# Side-chain substitutions in a minibinder against a Micrococcales oxidoreductase

The starting design is a 94-residue minibinder that lays two helices and a short loop against its target, an NADP-dependent oxidoreductase domain-containing protein from Micrococcales. All structures and effects on binding described here are computed, not measured.

Target sequence: MTTSVPLLNGLRMPQIGLGVYLISDVAVCESSVKSALETGYRLIDTAIAYRNERAVGRGIHGSGVPRDEIFLTTKLWPSHYKYDKARVAIAESLKRLDSGYIDLLLLHQPVGDIHGAWRAMEEAVDEGTVRSIGVSNFTVADLEDLLPKARITPVVDQVELHPHWQQPELLPYLSSHAIVAEAWYPLGHGSKSLLAEPAVLAAATEHGKSPVQIILRWHVQRGFVAIPKSTDPEHIAANLDVFDFTLAAAEMSAINALGRDRPMFRMPRWAMSATMPLVSPRQRA

Starting binder sequence: HPPDLEELAQDVLKELLKAADAAGRRGSNTSTVSVKVGGFSATVPMSLSLMKELMFDVVILMMDAKGNEKDIKKLTAIVKKYVKLGREEEAAAN

A model of the two together, with the target as the first chain:
């Protein structure tokens, strides 16, 4: 049985989910979602930019899992952030996902008309088509821009988060506002150096688990949500098998000490601001 | 030092933004794009639609990149794809 964390709005969010980040083969995406739900996953994370929302919807329908047991996340892209465009984009995501409602809708990036999009997302909450709203890739400065004008506080900030990059400024800020941290690249993009860390390997030996399972358990014990990506049914199953053991305080402390000074590679803010609002992802059938 | 992925991608995006701005000032839907990625270099006319598609593919690559040589090869392949499409647009217009 997976654990969950409370959100500011009183809903609960599973701590391990399936990320379908950039799975462009729609048959593979559909089968991966179906396999994950059949295995016991209850959180599925996609985005408009991944161009696979229809496949996610088909995977959900094919799983036989009741819709009200599934926590479904998608994300708006900056080219759709103007208020009127955001309303249309939300309606189009609801149609592509074909799942009645969205459990969590995120601003995918902190550029463009974030206030226009946020207003549209707040109205979708009022209408009941979206249950929770949050952000992704927002820094403290970005949250300081959003929060004073927001009627609804974001329940999640989905960011790069793993033992080598622990967001030393952002995490205390999120905690102080009761905003849940959700990790993309929870395994450091498959980093061999991360998976080979002595602290991780020692814990893996101690618990009879893989290095991947140790790192995912670390996310769970930190109170984070993690959305590892996989299309391999064996990996999908193994990534969920992290709830039958507990890392000791000394093991957690050793993994917490692995933080480095900088994140993985990213585009500079000027390039994001200049390009992302201009370009719209074309959807797939 | 040789340009890394960040520098190469930024150079491509800067040229596309420059070309799109030039097209807008002239009231045109096309402009000449000059790109250089590693040893590959080309100058080709592109429609605004094609420039935007190239921008999106570069943005998506950068969101998923580790910054290694494989990613530089992916950037080069993306640029070559759109240079070919731009040449096809030019040929079709003639």
């Amino acid at each position: 049985m997976t654990t969950s964390v409370p959100l500011l709005n009183g809903l609960r969010m599973p701590q391990i989910g399936l990320g379908v980040y950039l799975i462009s083969d729609v048959a593979v995406c559909e089968s991966s979602v179906k396999s994950a739900l059949e295995t016991g996953y209850r959180l599925i994370d996609t985005a408009i930019a991944y161009r696979n929302e229809r496949a996610v919807g088909r995977g959900i329908h094919g799983s036989g899992v009741p819709r009200d047991e599934i926590f479904l996340t998608t994300k708006l892209w900056p080219s759709h952030y103007k208020y009127d465009k955001a309303r249309v984009a939300i309606a189009e995501s609801l149609k592509r996902l074909d799942s009645g409602y969205i459990d969590l809708l995120l601003l995918h990036q902190p550029v463009g008309d974030i206030h226009g999009a946020w207003r549209a997302m707040e109205e979708a909450v009022d209408e009941g088509t979206v249950r929770s709203i949050g952000v992704s890739n927002f820094t403290v400065a970005d949250l300081e821009d959003l929060l004073p004008k927001a009627r609804i506080t974001p329940v999640v900030d989905q960011v790069e988060l793993h033992p080598h990059w622990q967001q030393p400024e952002l995490l205390p800020y999120l905690s102080s506002h009761a905003i849940v941290a959700e990790a993309w690249y929870p395994l450091g993009h498959g980093s061999k150096s991360l998976l080979a860390e002595p602290a991780v390997l020692a814990a893996a030996t101690e618990h009879g688990k893989s290095p991947v399972q140790i790192i995912l358990r670390w996310h769970v014990q930190r109170g984070f949500v993690a959305i590892p990506k996989s299309t391999d049914p064996e990996h999908i199953a193994a990534n969920l098998d992290v709830f039958d053991f507990t890392l000791a305080a000394a093991e957690m402390s050793a993994i917490n000490a692995l933080g480095r000074d900088r994140p993985m590679f990213r585009m500079p803010r000027w390039a994001m601001s200049a390009t992302m609002p201009l370009v719209s992802p074309r959807q797939r059938a | 030092h040789p340009p890394d992925l960040e520098e190469l991608a930024q150079d491509v995006l800067k040229e596309l933004l420059k070309a799109a701005d030039a097209a807008g000032r002239r009231g045109s839907n096309t402009s000449t794009v000059s790109v250089k990625v590693g040893g590959f270099s080309a100058t080709v006319p592109m429609s605004l639609s094609l420039m935007k598609e190239l921008m999106f593919d570069v943005v998506i690559l950068m969101m998923d990149a580790k910054g290694n040589e494989k990613d530089i090869k992916k950037l080069t392949a993306i640029v070559k794809k759109y240079v070919k499409l731009g040449r096809e647009e030019e040929a079709a217009a003639n």

The binder's first helix runs along the target from Phe265 to Thr275. On the second helix, Phe56, Val59 and Met63 gather around the target's Trp77, Glu53 pairs with its Arg282, and Asp64 sits beside its Tyr21 and Tyr185. In the following loop, Lys66 reaches the target's His189.

## Round 1: Position 64

The first substitution is aspartate 64 to phenylalanine, at the end of the second helix. The aspartate rests against the target's Tyr21 and Leu22 and forms hydrogen bonds with Tyr21, Tyr185 and His189.

The variant is expected to be a stronger binder and becomes the current lead. Phe64 nestles among the target's Tyr21, Leu22, Tyr50 and Tyr185. Of the hydrogen bonds, only a backbone bond to Tyr185 survives, and the binder's Met63 loses its own to Tyr21 and Tyr185. Burying a ring in this aromatic pocket probably outweighs those losses.

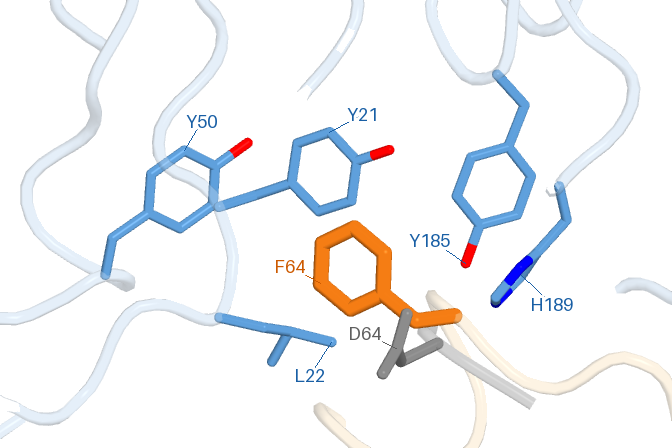
Aspartate 64 (gray) to phenylalanine (orange), with target residues Tyr21, Leu22, Tyr50, Tyr185 and His189 in blue. Dashes in these pictures mark polar contacts in a single prediction; the text goes by what most predictions agree on, which may be fewer bonds.

## Round 2: Position 53

Glutamate 53 to aspartate shortens the second-helix residue that forms a salt bridge with the target's Arg282.

This is expected to help, and it is carried forward. Asp53 keeps the bridge and also lies against the arginine, suggesting that the shorter, less flexible side chain holds the charge pair more snugly.

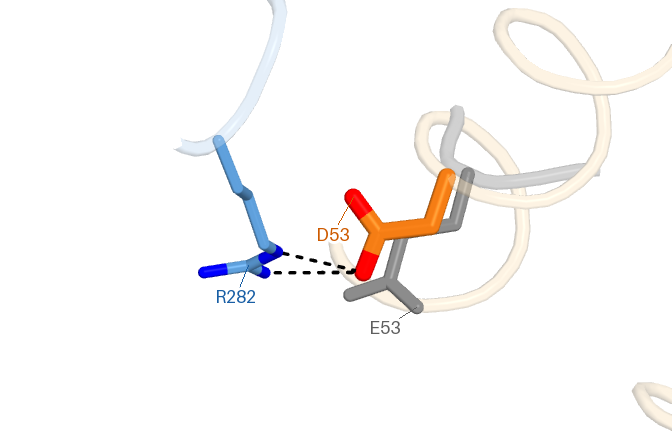
Glutamate 53 to aspartate, beside the target's Arg282.

## Round 3: Position 66

Lysine 66 to proline alters a loop residue that leans on the target's His189 and hydrogen-bonds to its backbone.

Predicted binding is essentially unchanged, so the lysine stays. Pro66 gives up the hydrogen bond and touches the target's His189 and Phe265. That bond may contribute little.

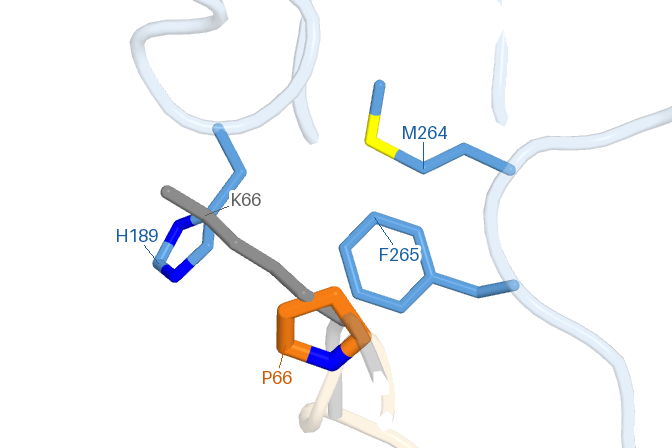
Lysine 66 to proline, with the target's His189, Met264 and Phe265.

## Round 4: Position 22

Alanine 22 to glutamate adds a charge to the first helix, where the alanine makes no lasting contact with the target.

The substitution is expected neither to help nor to hurt and is set aside. Glu22 also stays clear of the target, which probably accounts for the indifference.

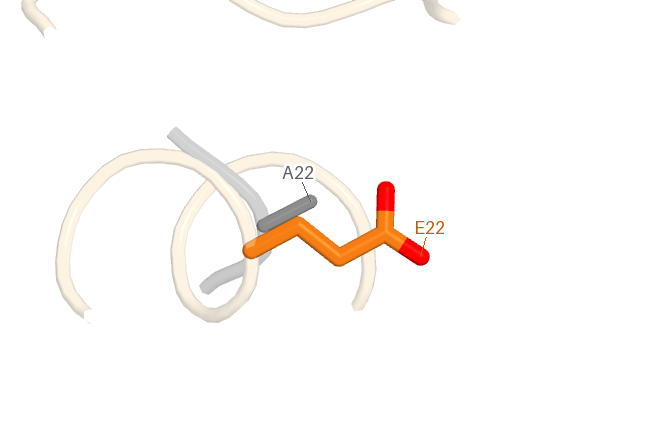
Alanine 22 to glutamate, with no target residue near enough to show.

## Round 5: Position 60

On the second helix, isoleucine 60 to methionine replaces a side chain that only grazes the target's Leu22, Ala49 and Trp77.

The variant is expected to bind about as well as the current lead, which stands. Met60 settles against the target's Ala49, Tyr50 and Trp77, but the cost of ordering a flexible chain may cancel the added packing.

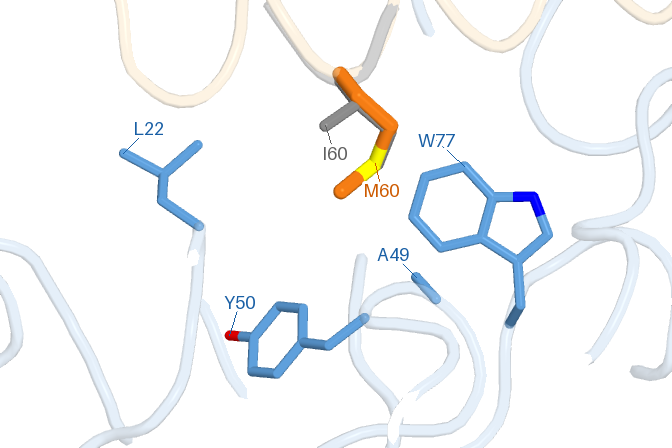
Isoleucine 60 to methionine, among the target's Leu22, Ala49, Tyr50 and Trp77.

## Round 6: Positions 17 and 66

This round combines leucine 17 to tyrosine with lysine 66 to alanine. Leu17, on the first helix, sits against the target's Ala274 and Thr275, while Lys66 engages its His189.

Together they are expected to hurt, and neither is kept. Tyr17 merely brushes the target's Ala274 and Leu278, Ala66 touches His189 without a hydrogen bond, and the binder's Gln10 leaves the target's Pro268. Since position 66 tolerates proline, a poorly fitting tyrosine is the likelier cause, although it is not tested alone.

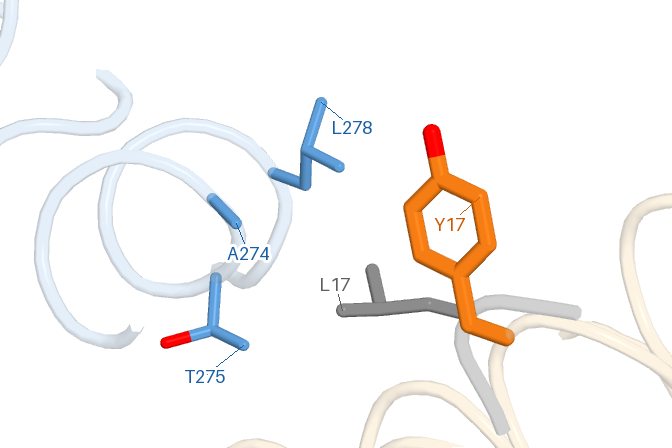
Leucine 17 to tyrosine, with the target's Ala274, Thr275 and Leu278.

## Round 7: Position 64

Phenylalanine 64 to histidine exchanges the ring lodged among the target's Tyr21, Leu22, Tyr50 and Tyr185.

A weaker binder is expected, so Phe64 remains. His64 retains both Tyr21 and Tyr185, including the backbone hydrogen bond, but loses Leu22 and Tyr50. The smaller, more polar ring apparently fills the pocket less well.

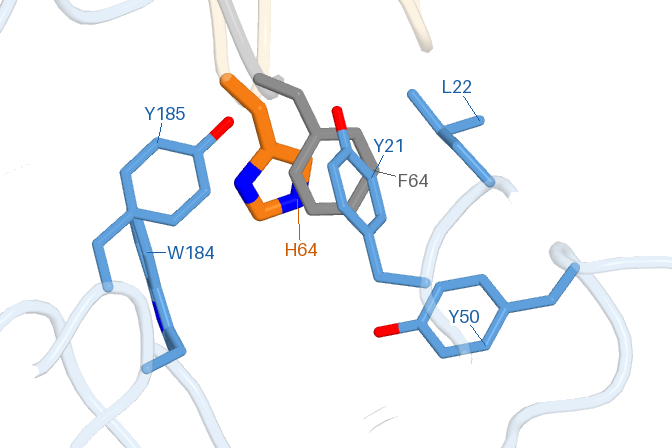
Phenylalanine 64 to histidine, amid the target's Tyr21, Leu22, Tyr50, Trp184 and Tyr185.

## Round 8: Position 14

Lysine 14 to tryptophan changes a first-helix residue that lies along the target's Trp270.

This substitution is expected to hurt and is dropped. Trp14 meets the same partner, so the contacts do not explain the result. A flexible lysine may simply conform to Trp270 better than a second rigid ring system.

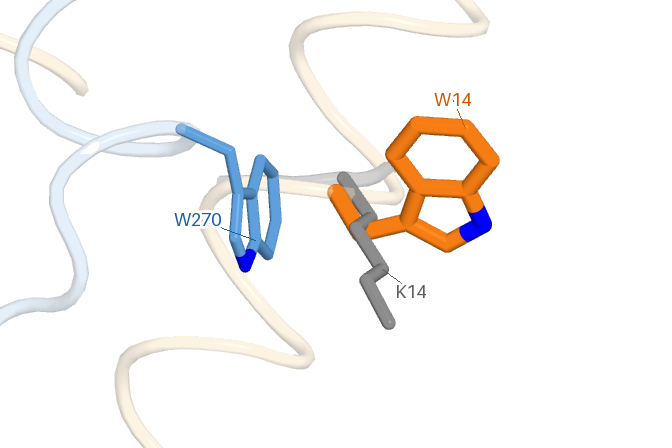
Lysine 14 to tryptophan, next to the target's Trp270.

## Round 9: Position 66

Lysine 66 to aspartate reverses the charge of the loop residue bonded to the backbone of the target's His189.

No appreciable change in binding is expected, and the current lead keeps its lysine. Asp66 still touches His189 and hydrogen-bonds to it. With lysine, proline and aspartate faring alike, side-chain identity seems to matter little here.

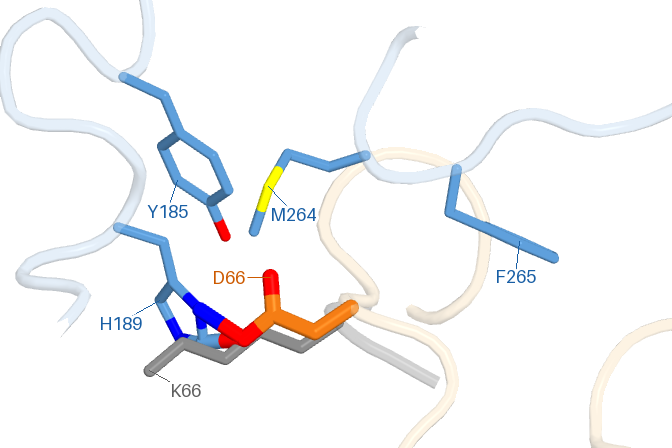
Lysine 66 to aspartate, with the target's Tyr185, His189, Met264 and Phe265.

## Round 10: Positions 53 and 64

Aspartate 53 to glutamine is paired with phenylalanine 64 to valine. Asp53 makes the salt bridge to the target's Arg282, and Phe64 occupies its tyrosine-lined pocket.

The result is expected to be a much weaker binder and is discarded. Neutral Gln53 loses the bridge and scarcely reaches Arg282. Val64 forms backbone hydrogen bonds with the target's Tyr185 and His189 but packs only against Leu22. Losing the charge pair and the ring packing could both contribute, in shares that cannot be separated.

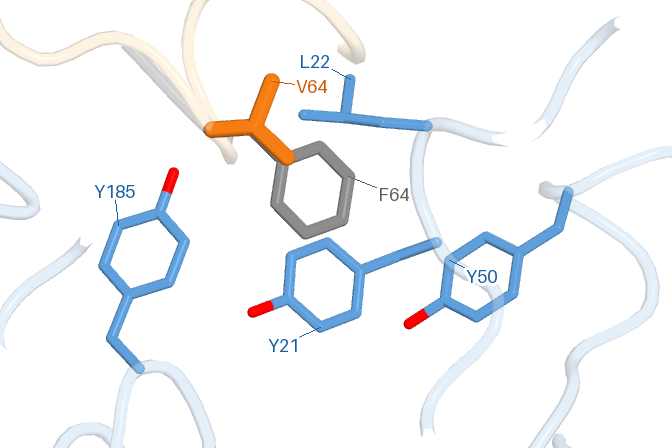
Phenylalanine 64 to valine, with the target's Tyr21, Leu22, Tyr50 and Tyr185.

## Round 11: Position 52

Lysine 52 to leucine removes a charge from the second helix, where the lysine rests on the target's Val279.

Binding is expected to stay much the same, and the substitution is not adopted. Leu52 lies against the target's Leu278, plausibly trading one nonpolar contact for an equivalent one.

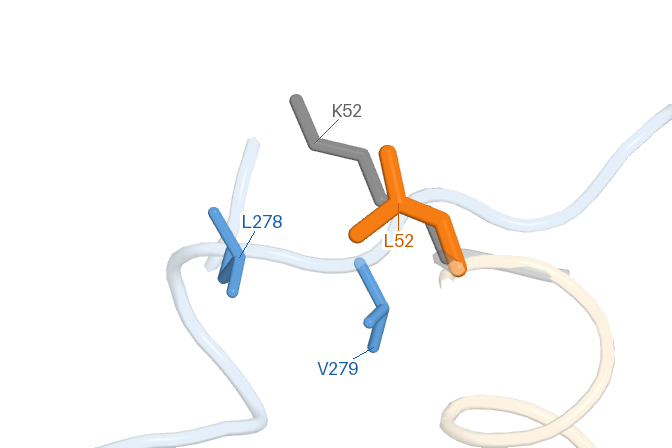
Lysine 52 to leucine, beside the target's Leu278 and Val279.

## Round 12: Position 60

Isoleucine 60 to glutamine puts a polar group where the isoleucine lightly touches the target's Leu22, Ala49 and Trp77.

The change is expected to hurt, leaving the current lead in place. Gln60 hydrogen-bonds to the backbone of the target's Ala49, and the binder's Glu6 gains contact with the target's Arg266. Because the similarly sized methionine is tolerated, the penalty probably comes from stripping water off an amide in largely nonpolar surroundings.

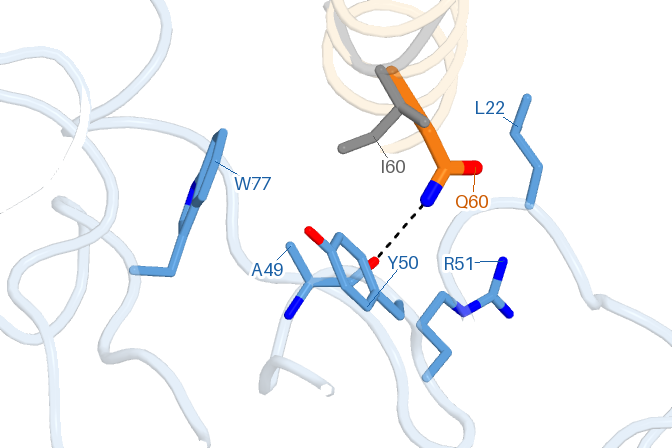
Isoleucine 60 to glutamine, with the target's Leu22, Ala49, Tyr50, Arg51 and Trp77.

## Round 13: Position 5

Leucine 5 to phenylalanine enlarges a residue early in the first helix that has no persistent contact with the target.

Expected to be a stronger binder, this variant becomes the current lead. Phe5 shows no persistent contact in this model either, leaving the gain unexplained, although the target's Phe265 is nearby as a possible aromatic partner.

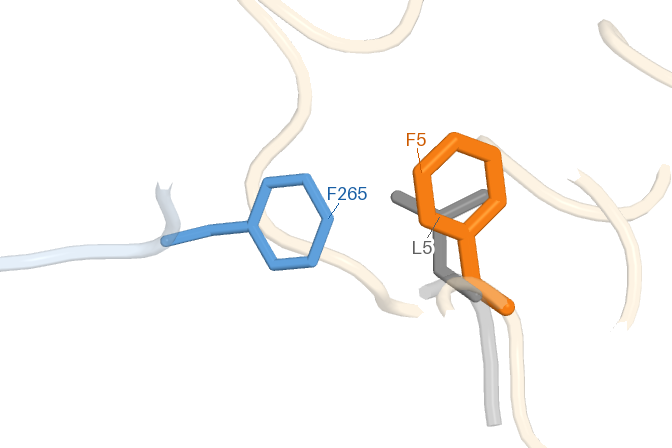
Leucine 5 to phenylalanine, with the target's Phe265.

## Round 14: Positions 10 and 20

Glutamine 10 to leucine accompanies alanine 20 to isoleucine, both on the first helix. Gln10 lies against the target's Pro268 and Trp270, whereas Ala20 has no regular partner on the target.

The pair is expected to help, and both join the current lead. Leu10 keeps the same neighbours, Ile20 just reaches the target's Leu278, and the binder's Met62 regains a starting contact with the target's Phe265. Leucine may suit the proline and indole rings better than an amide does, but neither substitution can be credited alone.

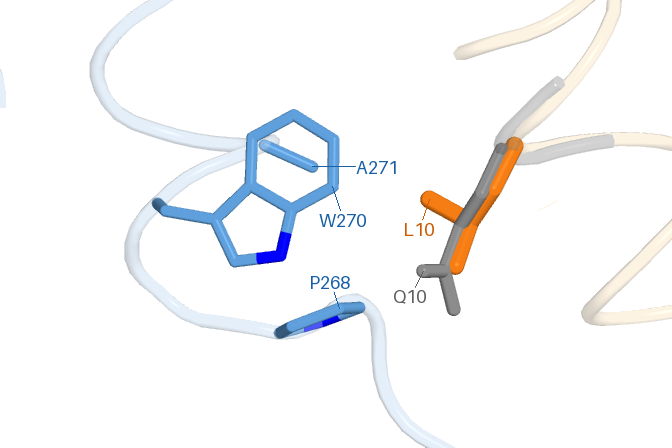
Glutamine 10 to leucine, with the target's Pro268, Trp270 and Ala271.

## Round 15: Positions 13 and 17

Leucine 13 to tyrosine is combined with leucine 17 to proline. Both first-helix leucines press on the target's Thr275, and Leu17 also meets its Ala274.

These substitutions are expected to hurt severely, and the current lead is retained. Tyr13 shifts to the target's Met267 and Ala271, Pro17 only skims Ala274 and Thr275, and the binder's Lys52 loses a contact with the target's Leu278. Proline probably distorts the helix, though the bulky tyrosine may share responsibility.

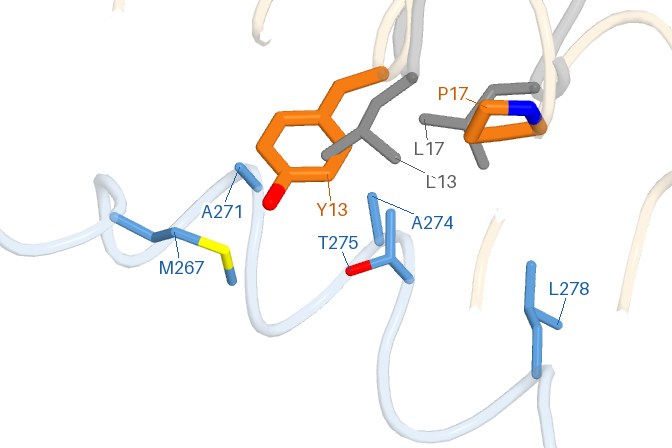
Leucine 13 to tyrosine and leucine 17 to proline, with the target's Met267, Ala271, Ala274, Thr275 and Leu278.

## The resulting design and the target's preferences

The best design overall is that of round 14, carrying Phe5, Leu10, Ile20, Asp53 and Phe64. It is expected to be a much stronger binder than the starting design, and its interface is predicted with confidence. In this model, Phe5 does rest against the target's Phe265.

Final binder sequence: HPPDFEELALDVLKELLKAIDAAGRRGSNTSTVSVKVGGFSATVPMSLSLMKDLMFDVVILMMFAKGNEKDIKKLTAIVKKYVKLGREEEAAAN

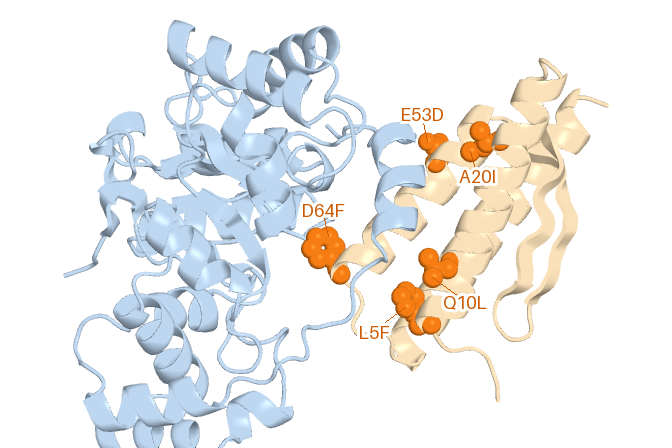
The final complex, with the target in pale blue, the binder in pale orange and the side chains that differ from the start as orange spheres.

The predictions favor a largely hydrophobic binder face with one charge pair. On the second helix, they prefer phenylalanine at 64 for the target's tyrosine-lined pocket, aspartate at 53 opposite its Arg282, and a nonpolar residue at 60. The binder's Met55, Phe56, Val59, Met62 and Met63 form the modelled core, though none is varied here. On the first helix, they favor phenylalanine at 5, leucine at 10 together with isoleucine at 20, lysine over tryptophan at 14, and leucines at 13 and 17 against the target's Thr275. Binder positions 22, 52 and 66 tolerate the single substitutions tried.

The predictions disfavor smaller or more polar residues at 64 and an amide at 60, even where these offer hydrogen bonds. On the less direct evidence of paired substitutions, they also argue against removing the charge at 53 or replacing the leucines at 13 and 17 with bulky or helix-breaking residues.